Mutating a nanobody against TsaE

The target is TsaE, a tRNA threonylcarbamoyladenosine biosynthesis protein from Pseudomonadota: MAVVAQYDCFLADEAATLNLGQALAAHLAAPLVVWLEGDLGAGKTTLVRGLLRGLGHHGAVKSPTYALVESYRPPNNSMEINHFDLYRFTHPDEWVDAGLDELFHPEAVCLIEWPQQGGSHVPAADLRLALSHAEPGRQLTLSAHSAHAAACLHPLDLSIWQK

The starting binder is a 118-residue nanobody: QVQLQESGGGLVQAGGSLRLSCAASAAIFKNYPLGWYRQAPGKERAAAAAALSDDRTWAADSVKGRFTISRDNAKNTVYLQMNSLKPEDTAVYYCAAYYGGGGFNEYWGQGTQVTVSS

Modelled complex:
């Protein structure tokens, strides 16, 4: 699906990344597929941590590179958050072998790091979050690829990150 | 069994109005986000409007202020009210329960043609 809406943000430091994740959390609605794109160290997991904190999660948040997926059900929330990391895939068919399709259902928001490693098995993004280096911080591009992803982002005030 | 069925398309003069309807199965209406998409001749399918279950709505910039999406929960139906229609609104309009794309987590109606004459 072509880009429906797009926003560009500058993230000056780790705190900015955490705060943007927290702001985004208030506006997401299941079901949703989110691709997290960017190199190692670009801030993808930090953004997930901020998002989970915004939903009331108080534990550690690490990228599940070995486990492939970590699932959360934050308190007082009907949404399931499934955090994937496909970095270690050597072949896209590992997606099928691990049965990952089962984690995509009406109550789930799925956050996928390294989605390209799963090839065509990985569901297409409703929302793409692309992080790149932009000294002294990071550039984030948020791209909505579905009407409901655009509806989620529409009320989000990104002005503090768009300077 | 049909999961999504569009109706209400047709030929209309520029400046006119149409209301499209999308009847959904109860399971689809309850569990999936519903939206309107359109495909003009020679163009890619593009999102036009969405309604979330929490009453948030959205419309694309090209139709903002002219198109209004709404839901009737008693009838499992989503509507698209299209006002001030322009020739560039000519397209096949699709209702969709769209989640993650790629054909596996999405349901599409068969589409309804809207033609706006100048």
């Amino acid at each position: 699906m072509a880009v429906v809406a797009q926003y560009d943000c500058f993230l000056a430091d780790e705190a900015a990344t955490l705060n943007l994740g927290q702001a985004l959390a208030a506006h997401l609605a299941a079901p949703l597929v989110v691709w997290l794109e960017g190199d190692l160290g670009a801030g993808k997991t930090t953004l997930v941590r901020g998002l989970l904190r915004g939903l009331g999660h108080h534990g550690a948040v690490k990228s599940p590179t070995y486990a492939l997926v970590e699932s959360y059900r934050p308190p007082n929330n009907s949404m399931e958050i499934n955090h994937f990391d496909l970095y270690r895939f050597t072949h896209p068919d590992e997606w099928v072998d691990a049965g990952l399709d089962e984690l995509f259902h009406p109550e789930a928001v799925c956050l996928i790091e390294w989605p390209q490693q799963g090839g065509s098995h990985v569901p297409a993004a409703d929302l793409r979050l692309a992080l790149s280096h932009a000294e002294p911080g990071r550039q984030l591009t948020l791209s909505a690829h579905s009407a409901h992803a655009a509806a989620c982002l529409h009320p989000l005030d990104l002005s503090i990150w768009q300077k | 069994q049909v999961q999504l069925q569009e109706s209400g398309g047709g030929l209309v003069q520029a400046g006119g109005s149409l209301r499209l309807s999308c009847a959904a199965s109860a399971a689809i209406f309850k569990n999936y986000p519903l939206g309107w998409y359109r495909q003009a001749p020679g163009k890619e399918r593009a999102a036009a409007a969405a309604a979330l279950s929490d009453d948030r709505t959205w419309a694309a910039d090209s139709v903002k202020g002219r198109f209004t999406i709404s839901r009737d929960n008693a009838k499992n139906t989503v509507y698209l009210q299209m006002n001030s229609l322009k020739p560039e609104d000519t397209a096949v309009y699709y209702c969709a329960a769209y989640y993650g794309g790629g054909g596996f987590n999405e349901y599409w109606g068969q589409g309804t043609q809207v033609t706006v004459s100048s």

Numbering is sequential along each chain, not by an antibody scheme. The site centres on a helical stretch of the target that includes A147, H148, A150, A151 and H154, met largely by the binder's CDR2 and framework. CDR1 reaches target loop residues P31 and P106, while the CDR3 backbone hydrogen-bonds to target A124 and D126. All structures and changes in binding here come from computation, not experiment.

Each design mutates the working design, meaning the best one so far. Mutations always refer to the binder.

Design 1. Is the P33→R + Y99→L variant a weaker or stronger partner for the target?

Result: Much weaker, the prediction says. Beforehand, P33 in CDR1 rests against target P31 and H148, and Y99 in CDR3 against target P31 and V33. The mutant cannot be placed reliably on the target, so its contacts offer no explanation. A long, charged arginine may fit poorly where a compact proline sits.

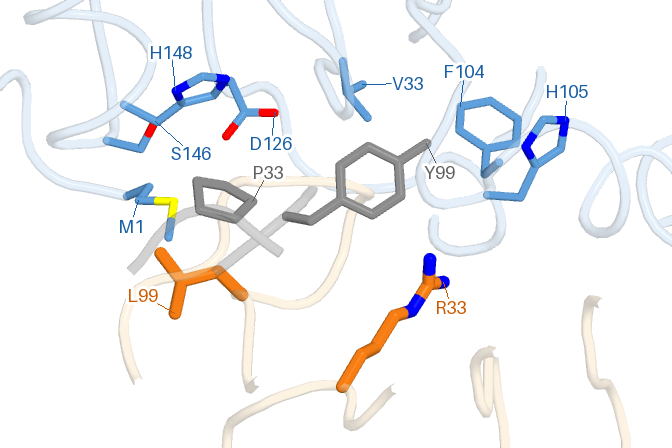
Y99→L and P33→R near target V33, D126 and H148, with old side chains gray, new ones orange and target residues blue. These views use one predicted model apiece and draw its polar contacts as dashes; some don't hold up in repeat predictions, and the text doesn't count them.

Design 2. What is the call on R56→F + N105→Y: keep, cut or indifferent?

Result: Cut; predicted binding worsens. R56 in CDR2 donates a hydrogen bond to the backbone of target H27. Phenylalanine's ring cannot, and only grazes target P155. In CDR3, Y105 loses asparagine's faint contact with target F104. Binder L52 gains packing on target C152, apparently too little to compensate.

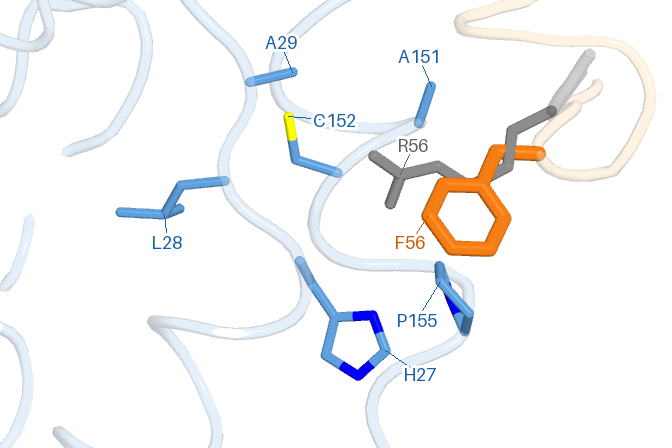
R56→F beside target H27, C152 and P155.

Design 3. How does L52→Y + G100→Y compare with the working design?

Result: It is predicted to underperform badly. L52 in CDR2 lies against target H148 and A151, and G100 in CDR3 bonds through its backbone to target A124 and D126. With two tyrosines, no dependable pose emerges. Either ring could crowd a close approach.

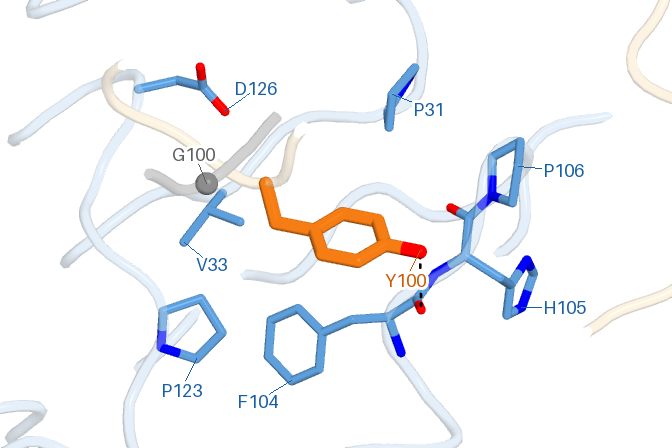
G100→Y among target V33, P123 and D126.

Design 4. Does A50→L + Y98→F make a weaker or stronger partner?

Result: Far weaker, as modelled. A50 in CDR2 meets target A147, while Y98 in CDR3 touches target M1 and S146 and bonds through its backbone to H148. The mutant's placement is uncertain, so added bulk at 50 and the missing hydroxyl at 98 both remain possible causes.

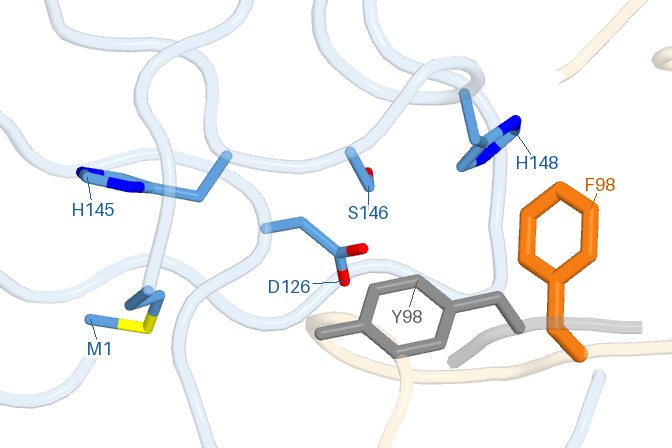
Y98→F near target M1, S146 and H148.

Design 5. Keep, cut or indifferent for N31→D + E106→Q?

Result: Keep; predicted binding improves. D31 in CDR1 sits against target P106 as asparagine does, and CDR3 position 106 has no lasting contact in either form. Elsewhere, binder F104 gains packing on the target's own F104, and binder Y98 leaves target M1. Both mutations alter charge, but the contacts do not show which helps. This becomes the working design.

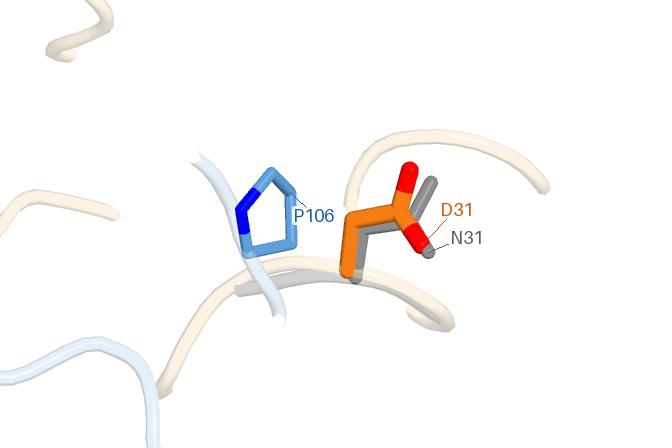
N31→D beside target P106.

Design 6. How does R56→K + Y98→H fare against the working design?

Result: It is expected to roughly match it, and is not adopted. R56, now bonded to the backbones of target H27 and C152, gives way to a lysine with no stable contact. Where Y98 only brushes the surface, H98 nestles against target P31 and H148 and hydrogen-bonds to D126. A gain at 98 may offset a loss at 56.

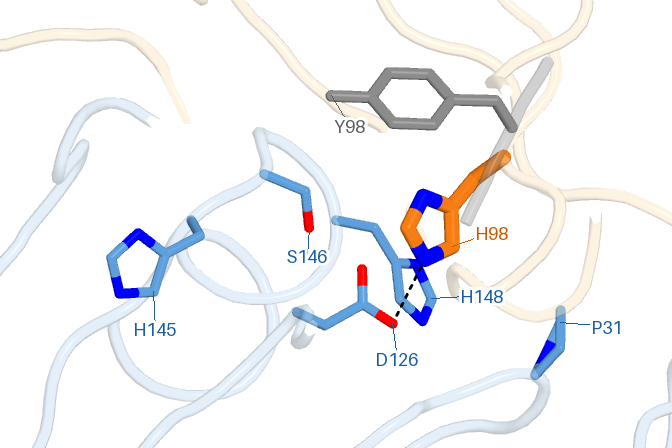
Y98→H among target P31, D126 and H148.

Design 7. Is the R56→I + G101→R variant weaker or stronger?

Result: Much weaker, by prediction. Isoleucine cannot replace arginine's bonds to target H27 and C152. In CDR3, G101 skims target A124 and D126, but R101 finds no steady partner despite that nearby negative charge. Binder G100 also loses its bond to target A124, suggesting a disturbed loop.

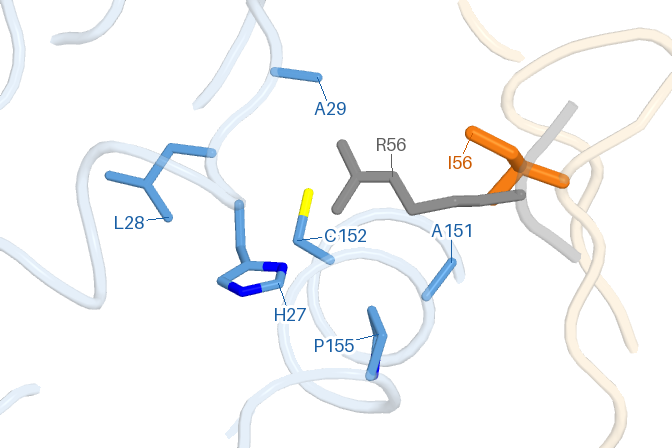
R56→I beside target H27 and C152.

Design 8. What is the call on W58→F + G100→D?

Result: Cut; computed binding worsens sharply. In CDR2, F58 retains tryptophan's contacts with target V4, A147, A150 and A151, but the smaller ring misses H154. D100 loses glycine's backbone bonds to target A124 and D126, and may repel the latter. Either mutation could account for the drop.

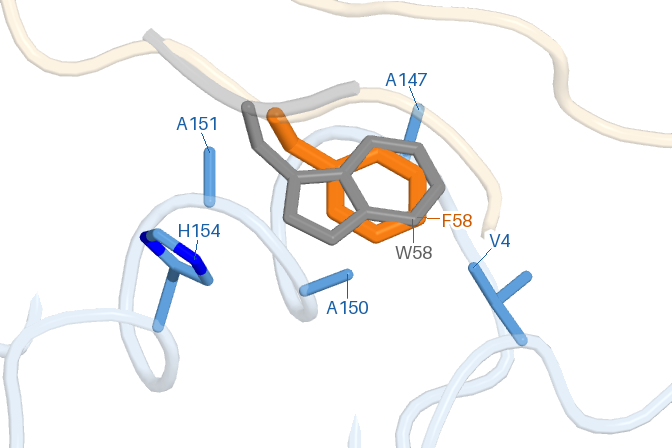
W58→F against target V4, A147, A150, A151 and H154.

Design 9. How does F104→Q + N105→I compare with the working design?

Result: It is predicted to underperform. F104 in CDR3 covers target D101, F104 and P123, whereas glutamine scarcely reaches P123. I105 loses asparagine's light touch on target F104. Lost aromatic packing is a plausible cost, although the two mutations are not separated.

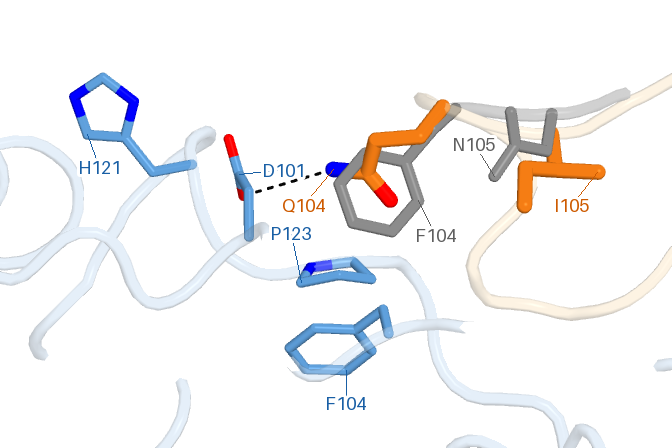
F104→Q and N105→I near target D101, F104 and P123.

Design 10. Does Y99→R + F104→Y give a weaker or stronger partner?

Result: Far weaker, in the model. Y99 leans on target P31 and bonds to the backbone of H105, while arginine only grazes P31. Binder Y104 trades phenylalanine's contacts for target A124, and binder G100 loses its bond there. CDR3 seems to shift, and new contacts from binder Y32 and Y98 do not rescue the design.

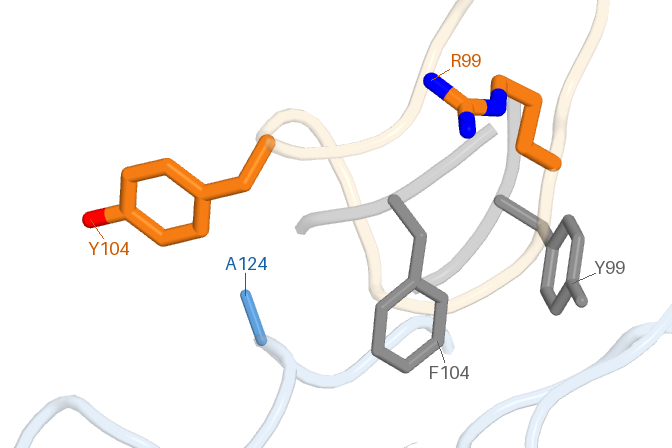
Y99→R and F104→Y with target A124, the old binder overlaid on the new pose.

Design 11. Keep, cut or indifferent for T57→L + Y99→T?

Result: Cut; predicted binding falls steeply. L57 in CDR2 loses threonine's marginal contact with target H154. The short T99 hardly reaches target P31 and lacks the bond to H105. Binder G100 and F104 lose contacts too, which may outweigh gains at binder Y32 and Y98.

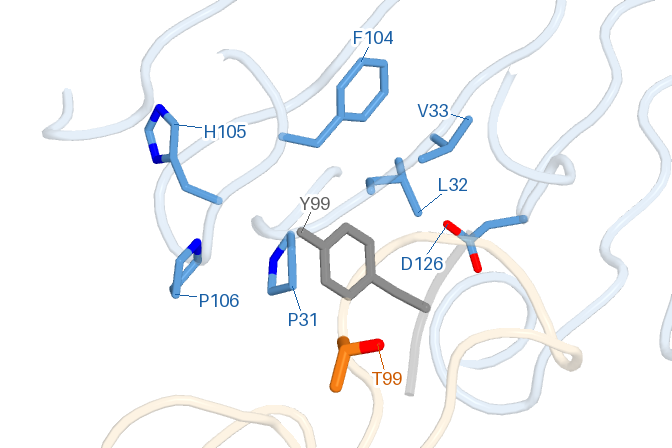
Y99→T near target P31, V33 and H105.

Design 12. How does Y98→H + Y99→L fare against the working design?

Result: It is predicted to outperform it, and takes its place. H98 replaces tyrosine's glancing contacts with packing on target P31 and H148 and a hydrogen bond to D126. L99 only brushes target P31 and gives up the H105 bond. The loop's contacts rearrange: binder G101 and G102 now bond to target D126 and A124 respectively, while binder G100 and F104 lose contacts. Histidine's compact, polar ring plausibly suits this spot, and unlike in design 6, R56 is retained. Leucine may also contribute.

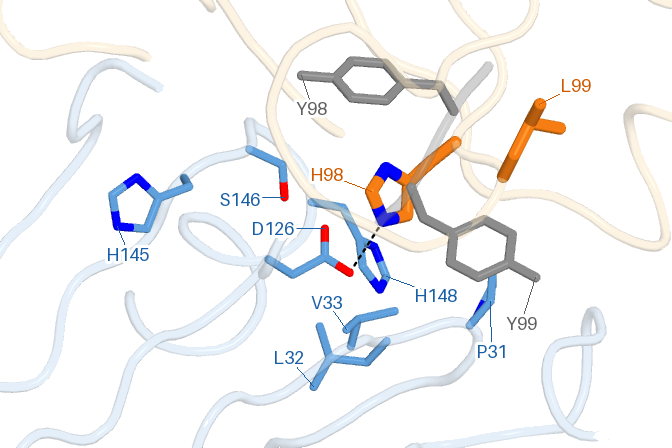
Y98→H and Y99→L among target P31, D126 and H148.

Design 13. Is the H98→Y + G101→N variant weaker or stronger?

Result: Much weaker, as computed. Y98 keeps target H148 but loses P31 and the bond to D126. N101 touches target P123 in place of glycine's backbone bond to D126. Losing two bonds to that aspartate is a likely cost, and binder L52, R56 and G102 each shed a contact as well.

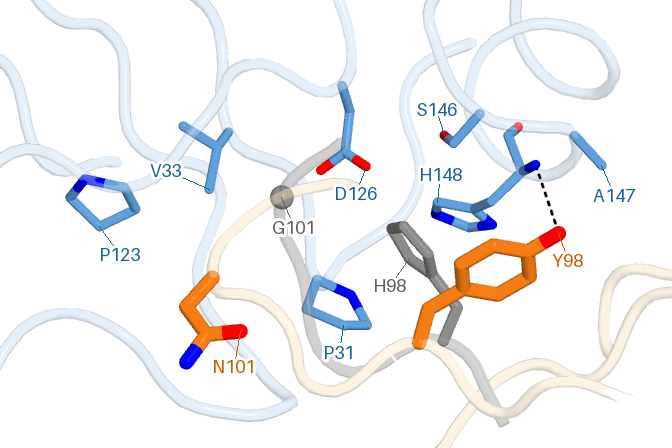
H98→Y and G101→N near target P31, P123, D126 and H148.

Design 14. What is the call on L52→V + G103→A?

Result: Keep; modelled binding improves. The smaller V52 preserves leucine's packing on target H148, A151 and C152. A103 in CDR3 keeps the backbone bond to target H145 and adds contact with M1, while binder G102 switches its bond from target A124 to D126. The added methyl may fill a gap, or valine may fit the helix more neatly. Both mutations enter the working design.

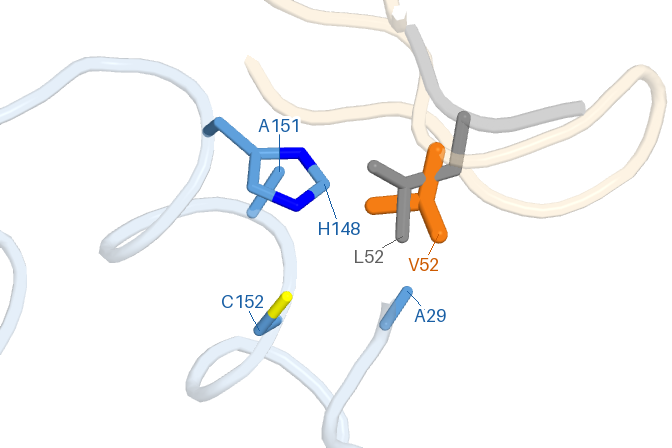
L52→V against target H148, A151 and C152.

Design 15. How does P33→L + F104→K compare with the working design?

Result: It is expected to underperform by a wide margin. L33 still meets target P31 and H148, and K104 exchanges packing on target M1 for a salt bridge to D101. However, binder Y32 leaves target P106, binder H98 loses packing on target P31, and binder R56 loses its bond to target C152. The new charge pair apparently cannot make up for this wider loosening.

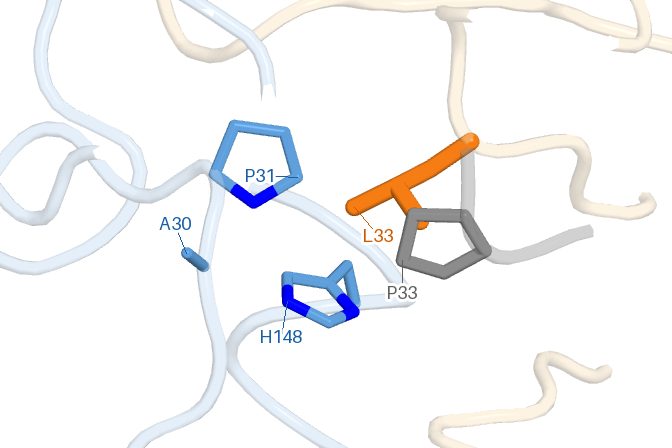
P33→L beside target A30, P31 and H148.

The best overall is design 14, which carries N31→D + L52→V + Y98→H + Y99→L + G103→A + E106→Q. It is predicted to bind far better than the start, with a confidently modelled interface.

Its sequence is: QVQLQESGGGLVQAGGSLRLSCAASAAIFKDYPLGWYRQAPGKERAAAAAAVSDDRTWAADSVKGRFTISRDNAKNTVYLQMNSLKPEDTAVYYCAAHLGGGAFNQYWGQGTQVTVSS

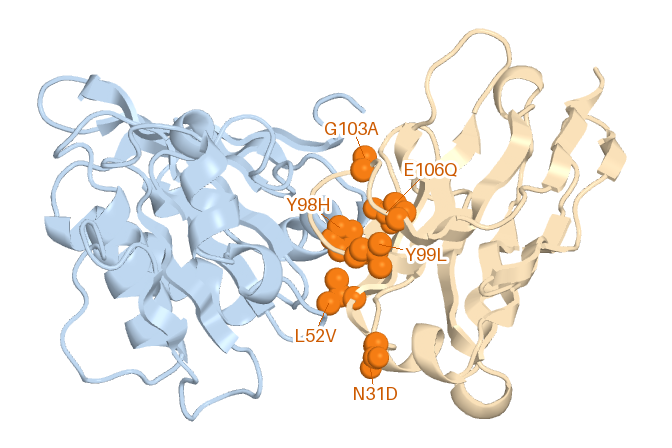
The whole final complex, with the target pale blue, the binder pale orange and side chains that differ from the start as orange spheres.

Against this target, the predictions favor close nonpolar packing on the alanine-rich helix. The binder supplies small side chains at A47, A50 and V52 and a broad ring at W58, while Y37 bonds to the backbone of target A147. Arginine at 56 reaches the backbones of target H27 and C152, which none of its tested replacements does.

Along the target's loops, they favor histidine at binder position 98, bridging target P31, D126 and H148, with binder P33 also on target P31 and binder D31 and Y32 on target P106. Small residues at binder 100 to 103 appear to let the backbone bond to target D126 and H145, and binder A103 and F104 cover target M1.

The predictions disfavor designs that replace binder P33 or R56, enlarge A50, G100 or G101, shrink W58, or make F104 more polar. Because every mutation is tested with a partner, these preferences for individual positions remain inferences.